Client: A lone tryptophan marks one edge of the site on my target, the iron-containing alcohol dehydrogenase of Clostridioides difficile.

The target sequence is: MNFNYNLPVNILFGRGRINDVGKEVSKYGKKVLIVTGKNSTKKTGLLDKTIDLLKDSKIEYEVFDRVEQNPLITTIYSGVEIIKSTGCDCVLGLGGGSIMDAAKSIAFSYKNPGDLNDYIFGIRQGEEALPIILVPTTSGTGSEGNCFAVLTNSETKDKKSIKKNSMYAKASILTQNLWLQCQNI

My 70-residue starting minibinder is: DEEEYRDLMTLIRVLANIIVSLKAMGQLNSPESKKQIRDFGKKIMKEFGIDDYNKLKSMVKKAKEEARNQ

A model of the two together, with the target as the first chain:
Amino acid sequence: MNFNYNLPVNILFGRGRINDVGKEVSKYGKKVLIVTGKNSTKKTGLLDKTIDLLKDSKIEYEVFDRVEQNPLITTIYSGVEIIKSTGCDCVLGLGGGSIMDAAKSIAFSYKNPGDLNDYIFGIRQGEEALPIILVPTTSGTGSEGNCFAVLTNSETKDKKSIKKNSMYAKASILTQNLWLQCQNI
Amino acid sequence: DEEEYRDLMTLIRVLANIIVSLKAMGQLNSPESKKQIRDFGKKIMKEFGIDDYNKLKSMVKKAKEEARNQ
Repeated sequence: MNFNYNLPVNILFGRGRINDVGKEVSKYGKKVLIVTGKNSTKKTGLLDKTIDLLKDSKIEYEVFDRVEQNPLITTIYSGVEIIKSTGCDCVLGLGGGSIMDAAKSIAFSYKNPGDLNDYIFGIRQGEEALPIILVPTTSGTGSEGNCFAVLTNSETKDKKSIKKNSMYAKASILTQNLWLQCQNI
Repeated sequence: DEEEYRDLMTLIRVLANIIVSLKAMGQLNSPESKKQIRDFGKKIMKEFGIDDYNKLKSMVKKAKEEARNQ
């Protein structure tokens, strides 16, 4: 089965829809920060395939692969520093829930300076984020459809959600063959 | 089959997460949001051969509870 559906997020669902990633990113940017995990997308060849598809669409890229489970706020800042130093103008989350949460949060934090905790607790609102594309590799929580990210405070170790309207992905590419493989672990 | 069920539940979870986030952002009550949610639910029903909308709503309600798992 294969379809598109546009709510606040444009949902691209179907086998092989990963082949649309270059086209989708090109709608929003010329240089993408790929937020991905340390191992699994490299090991399966998914990262290399995604890079090749981006190159075919003339999209430059940088890779940020230092995201842990329940990402730390300090990890988010590390991703922001890569954007600042490289000039990425959009963010691609390629992975599971923690990766997607990191991608959303990096895209938001880059456009909204200061302490991310102020935005988490509603002291500051923020309005913008860089454009976000998501490619989930798990049949996980459905985070690719929401505007939330769960982050870990680096000092207190408390987990808190950041919830911002600008953190909806522009497109989420749901290629279910990848999920079945990852779920068998 | 297991593959079809997994596809169904993935889409149910996405719809549930859209609803939860629209509510959290104060956007759930607009006529446009309600129509889009209903229409996405009907598309899921059509693609998976579900005839009972109340069955879909029950699956979405359960997935919404899971989505609030922060």

Consultant: That is the target's W179. The binder's first helix runs from there past target loop residues S139 to G142 and on to F148, while its second helix meets the target's N-terminal segment. All structures and binding changes here are computed predictions, not measurements.

Client: What is the expected effect of I18→E in the binder's first helix?

Consultant: It is expected to diminish binding greatly. I18 rests against the target's L7, P8 and G145, while glutamate yields no reliable bound structure. Burying a charge among these nonpolar residues is probably costly.

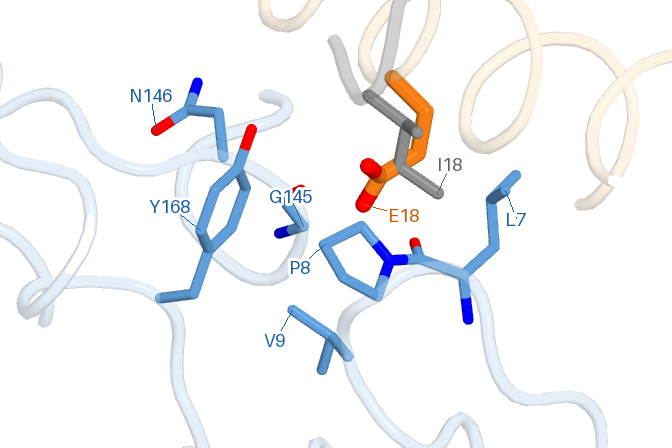
I18→E near target L7, P8 and G145, with the old side chain gray, the new one orange and target residues blue. Only one of the repeated predictions is pictured each time, with dashes for its possible hydrogen bonds; a bond that most other predictions lack is treated as absent in the text.

Client: Tell me whether R6→E with A24→L, both in the first helix, compromises binding.

Consultant: Yes, predicted binding is compromised. Position 6 goes from packing against the target's S139 to hydrogen bonding with it, and position 24 still meets target F148. Binder D7 gains a salt bridge to target R15, but binder I18 and M25 lose target P8 and K163, respectively. Neither substitution can be blamed alone.

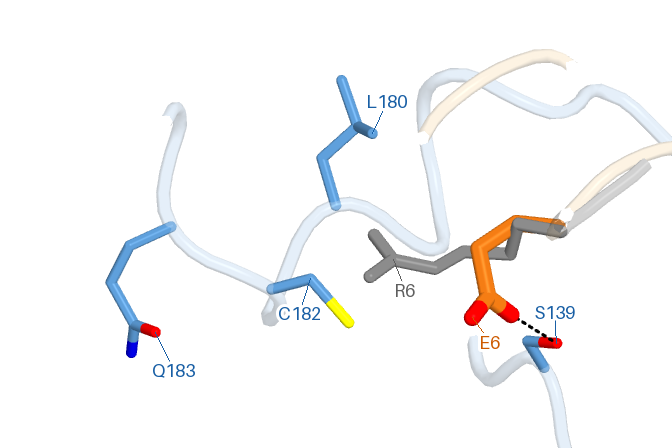
R6→E near target S139 and L180.

Client: What's the likely effect of I18→V?

Consultant: Likely a gain in binding, and this becomes the current lead. Valine keeps the contacts with target L7, P8 and G145, although binder Q27 loses its hydrogen bond to target N165. A shorter hydrophobic side chain may fit this spot more comfortably.

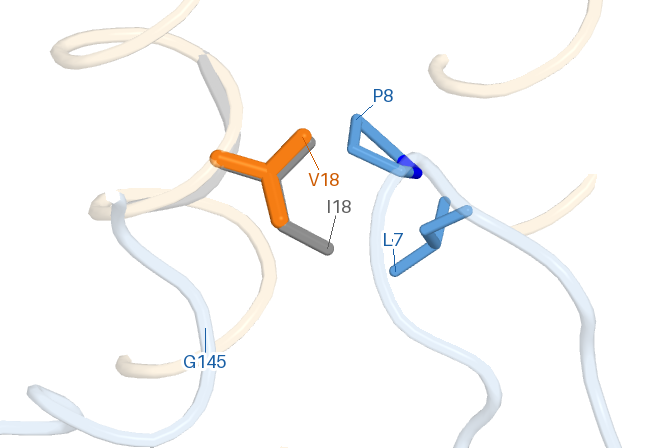
I18→V beside target L7, P8 and G145.

Client: What's the verdict on N17→T, next door?

Consultant: Unfavourable, with weaker predicted binding. N17 hydrogen bonds to the target's T141 backbone and to N146. Threonine packs against G142, G145 and N146 but makes neither bond, presumably lacking the amide's reach.

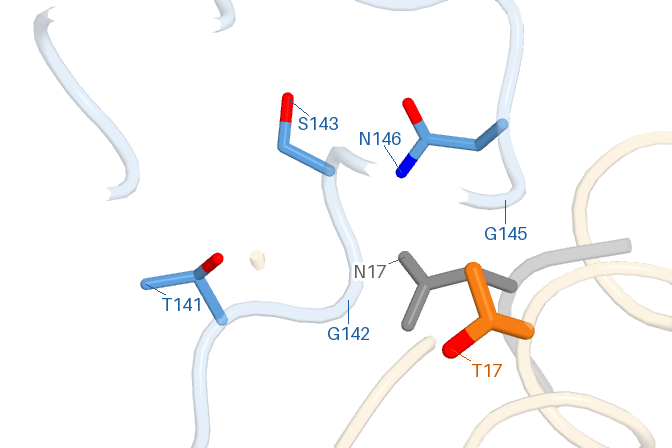
N17→T among target T141, G142, G145 and N146.

Client: How does S21→N in the first helix, with E47→I in the second, compare with the current lead?

Consultant: It probably underperforms by a wide margin. S21 nestles against target N146, F148 and Y168 and hydrogen bonds to the C147 backbone, while E47 touches target M1. The variant has no dependable placement. Crowding at 21 is plausible, but this trial cannot separate the substitutions.

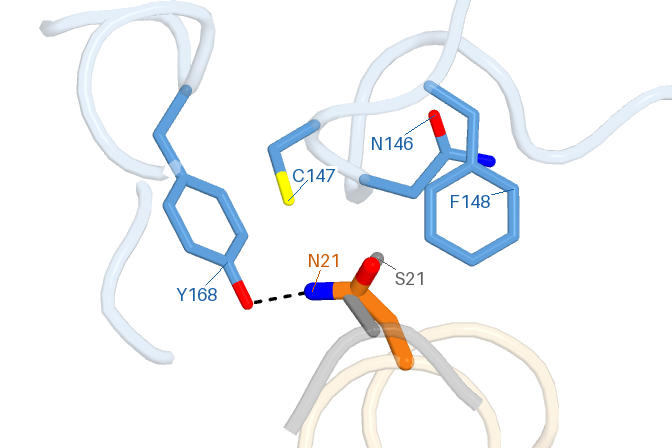
S21→N near target N146, C147, F148 and Y168.

Client: What should I expect from S21→E alone?

Consultant: It is expected to diminish binding sharply, again with no trustworthy complex. Glutamate probably brings too much bulk, as well as a charge, to where serine's hydroxyl meets the target backbone.

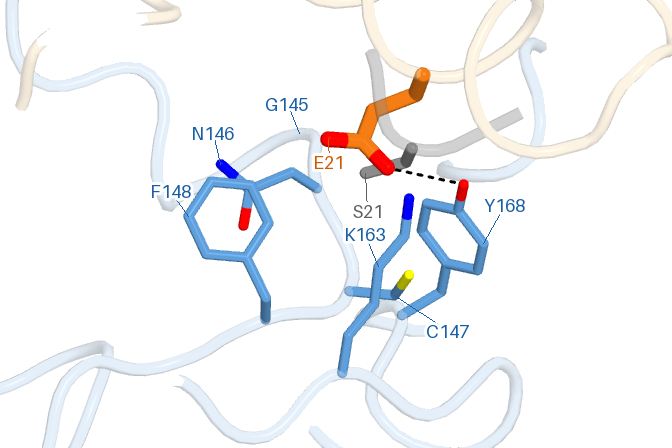
S21→E near target N146, C147, F148 and Y168.

Client: Tell me whether M25→Q in the first helix, with K43→L in the second, compromises binding.

Consultant: It doesn't; it strengthens predicted binding, and both join V18 in the current lead. Q25 keeps methionine's contacts with target C147 and N165 but gives up K163 and K164. L43 keeps lysine's contact with target F3 and adds Y5. Leucine plausibly suits those aromatic rings, though the credit belongs to the pair.

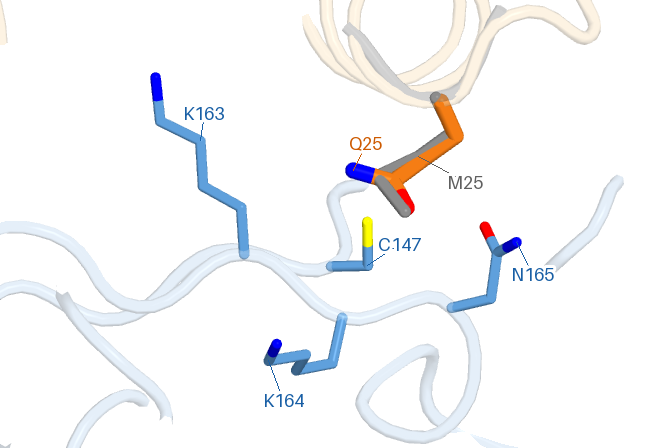
M25→Q beside target C147, K163, K164 and N165.

Client: What's the likely effect of Q25→E?

Consultant: Likely a loss in binding. Both residues touch target C147 and N165, so the contacts don't explain it. Despite the target's nearby lysines, a negative charge appears unhelpful.

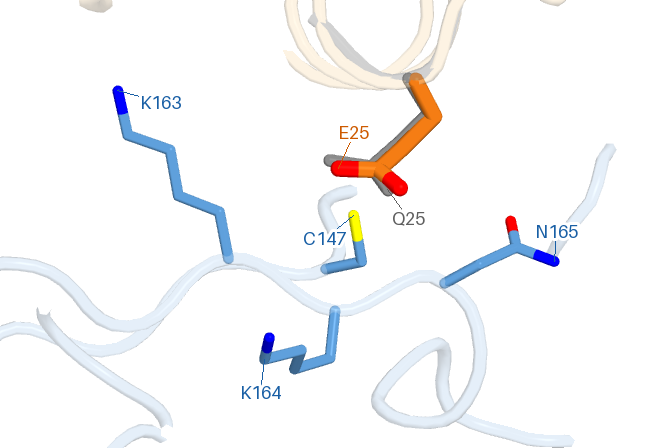
Q25→E beside target C147, K163, K164 and N165.

Client: What's the verdict on V14→A, midway along the first helix?

Consultant: Unfavourable, with much weaker predicted binding. Valine sits against target I11 and E144, whereas alanine only grazes I11, probably leaving a cavity. Nearby polar contacts also shift, with binder T10 losing a hydrogen bond to target S139.

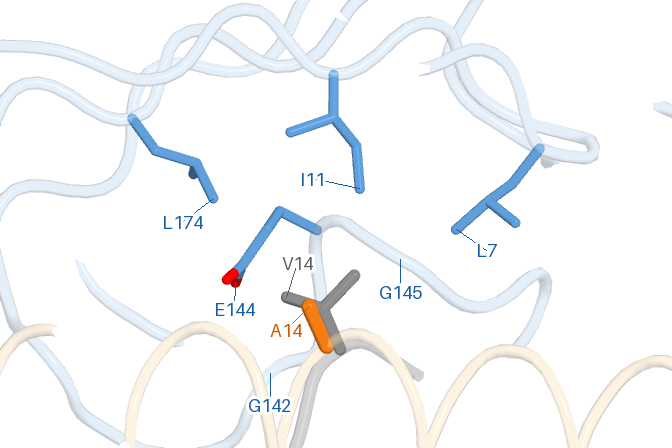
V14→A near target I11, E144 and L174.

Client: How does E3→D, at the start of that helix, compare with the current lead?

Consultant: It probably matches it, and the lead keeps E3. The shorter aspartate loses the salt bridge to target R15, which suggests this peripheral pairing contributes little.

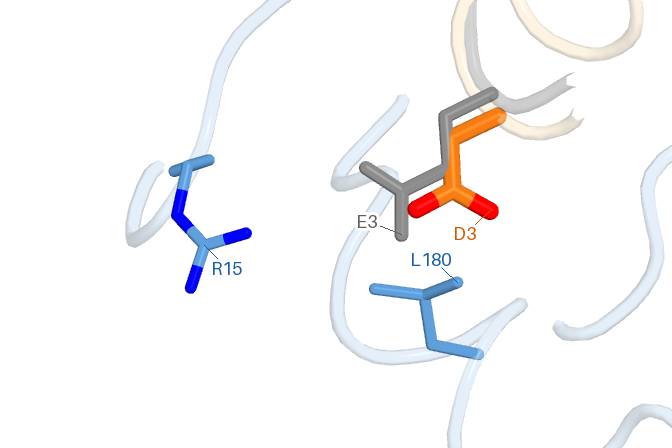
E3→D near target R15 and L180.

Client: What is the expected effect of L43→W?

Consultant: It is expected to diminish binding greatly. Tryptophan keeps target F3 but loses Y5. Binder Q36 also loses its hydrogen bonds to target Y5 and N6, and binder F40 leaves F3. The large ring may pry the second helix away.

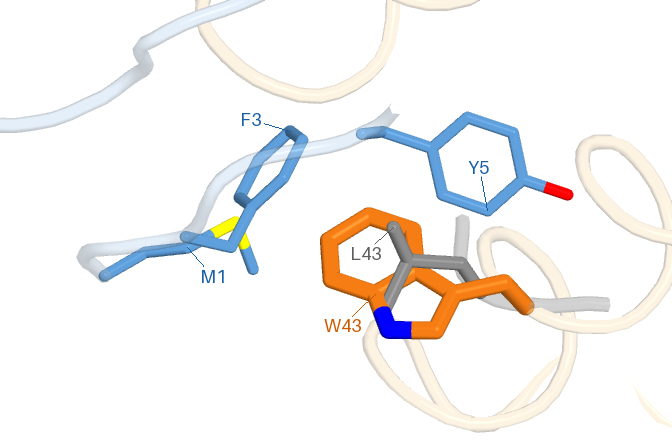
L43→W beside target M1, F3 and Y5.

Client: Tell me whether S21→I compromises binding.

Consultant: Yes, predicted binding is badly compromised, with no convincing bound structure. Isoleucine cannot reproduce serine's hydrogen bonds to the target's C147 backbone and Y168. Polar, charged and hydrophobic replacements all accompany large losses, suggesting a need for serine's small size and hydroxyl.

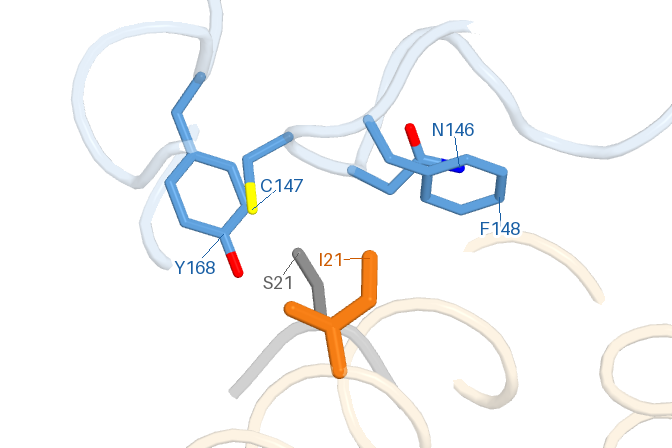
S21→I near target N146, C147, F148 and Y168.

Client: What's the likely effect of E47→K?

Consultant: Likely no real change in binding, so E47 stays. Either residue touches target M1, and charge seems unimportant here. That points toward S21→N in the earlier paired loss, although isoleucine at 47 remains untested alone.

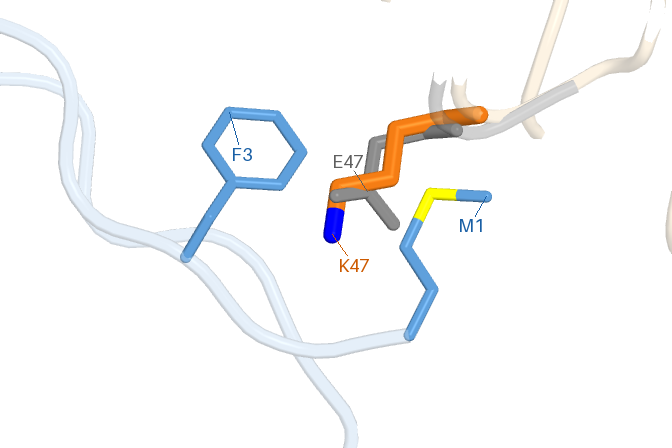
E47→K near target M1 and F3.

Client: What's the verdict on I12→V with R13→K, both in the first helix?

Consultant: Neutral. Predicted binding is about the same, and neither is kept. Position 12 makes no lasting target contact either way. Lysine preserves arginine's charge and its contact with target T141, adding a hydrogen bond to the G140 backbone without evident benefit.

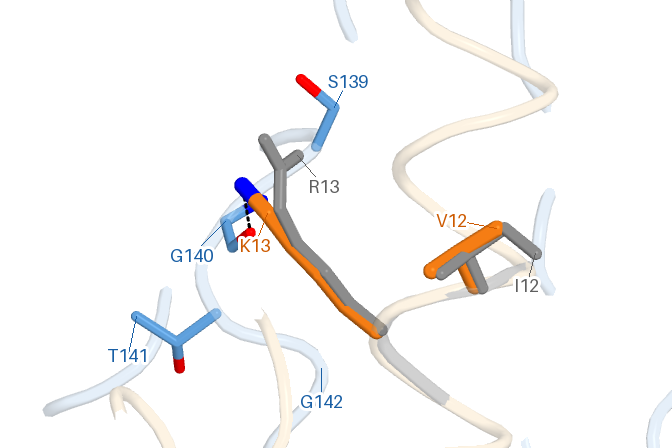
R13→K and I12→V near target S139, G140, T141 and G142.

Client: How does D39→K, in the second helix, compare with the current lead?

Consultant: It probably underperforms it. Aspartate lies against target Y5, which lysine only brushes, and binder Q36 loses its hydrogen bond to the target's N6 backbone. The long, positive side chain may unsettle that neighbouring contact.

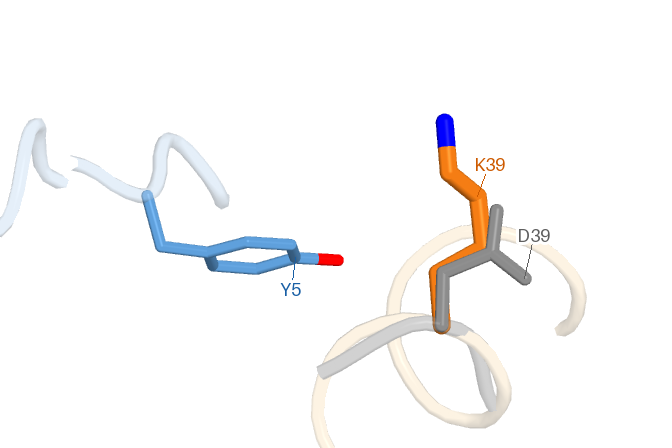
D39→K beside target Y5.

Client: What is the expected effect of Q27→E, in the loop between the helices?

Consultant: It is expected to have essentially no effect on binding, so Q27 stays. Glutamate hydrogen bonds to target N165, which glutamine hardly reaches in the current lead. Such a bond at the rim may be worth little in competition with water.

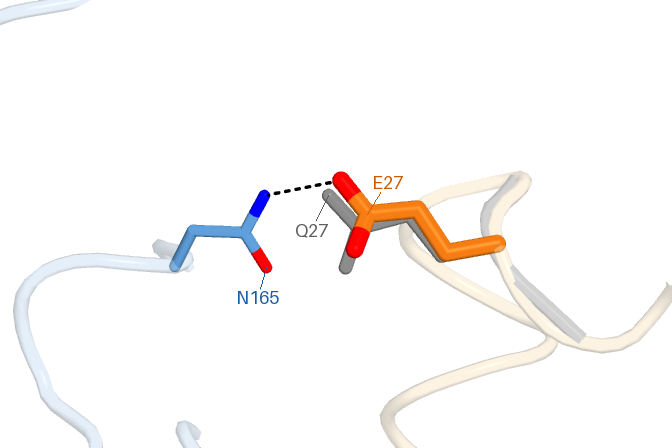
Q27→E beside target N165.

Client: Tell me whether V14→I compromises binding.

Consultant: Yes, predicted binding is compromised, though less than with alanine. Isoleucine keeps target I11 and E144 and also reaches L174. The extra contact may reflect crowding in a space that valine already fills.

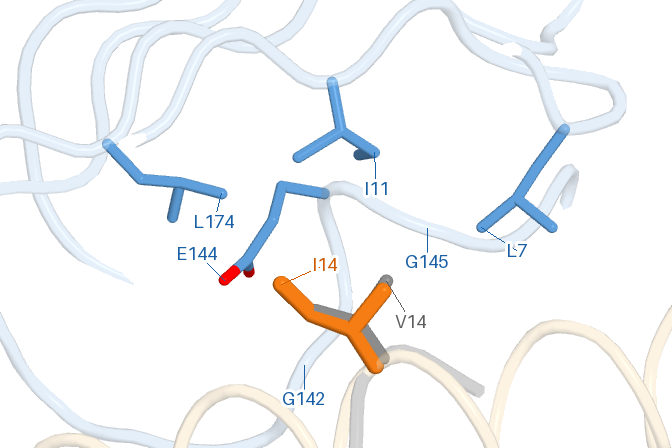
V14→I near target I11, E144 and L174.

Client: What's the likely effect of D39→G?

Consultant: Likely a gain in binding, making this the current lead. Glycine has little contact with target Y5, just like lysine, so that contact doesn't explain their opposite outcomes. Removing the side chain may let the helix settle against the target's strand.

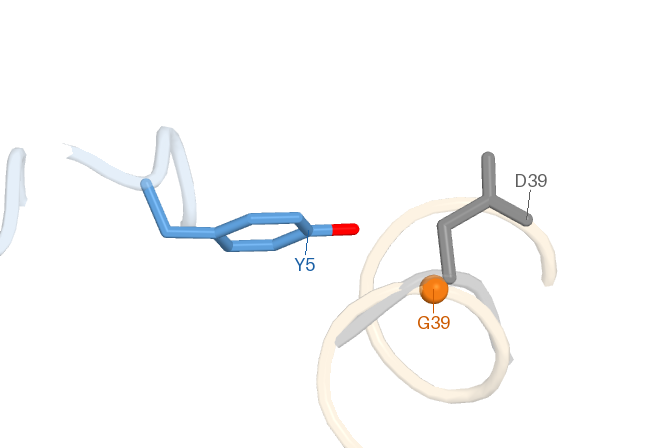
D39→G beside target Y5.

Client: Which design is best overall?

Consultant: The one carrying I18→V, M25→Q, D39→G and K43→L, with a confidently modelled interface and far better predicted binding than the start.

Its sequence is: DEEEYRDLMTLIRVLANVIVSLKAQGQLNSPESKKQIRGFGKLIMKEFGIDDYNKLKSMVKKAKEEARNQ

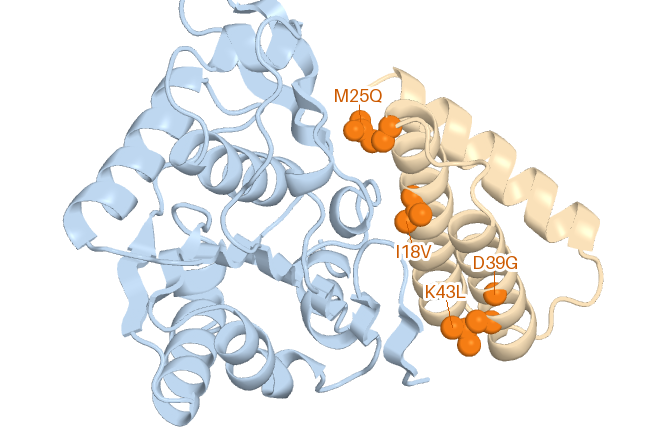
The final complex, with the target pale blue, the binder pale orange and side chains that differ from the start as orange spheres.

Client: What does this target want from a binder?

Consultant: The predictions favour a closely fitted core on the binder's first helix: valine at 14 against target I11 and E144, valine at 18 against L7 and P8, asparagine at 17 bonding to T141 and N146, and serine at 21 bonding to C147 and Y168. Neutral glutamine is preferred to glutamate at 25.

On the second helix, they favour leucine over tryptophan at 43 against target F3 and Y5, and glycine at 39. Binder Q36 and F40 also hold that stretch of the target, though neither is varied. Binder positions 3, 12, 13, 27 and 47 tolerate the substitutions described, apart from the unresolved isoleucine at 47, and new polar bonds at the edges bring no clear gain.

The predictions argue against a charge at 18, anything larger than serine at 21, shrinking or enlarging V14, losing the amide at 17, lysine at 39 and a bulky ring at 43.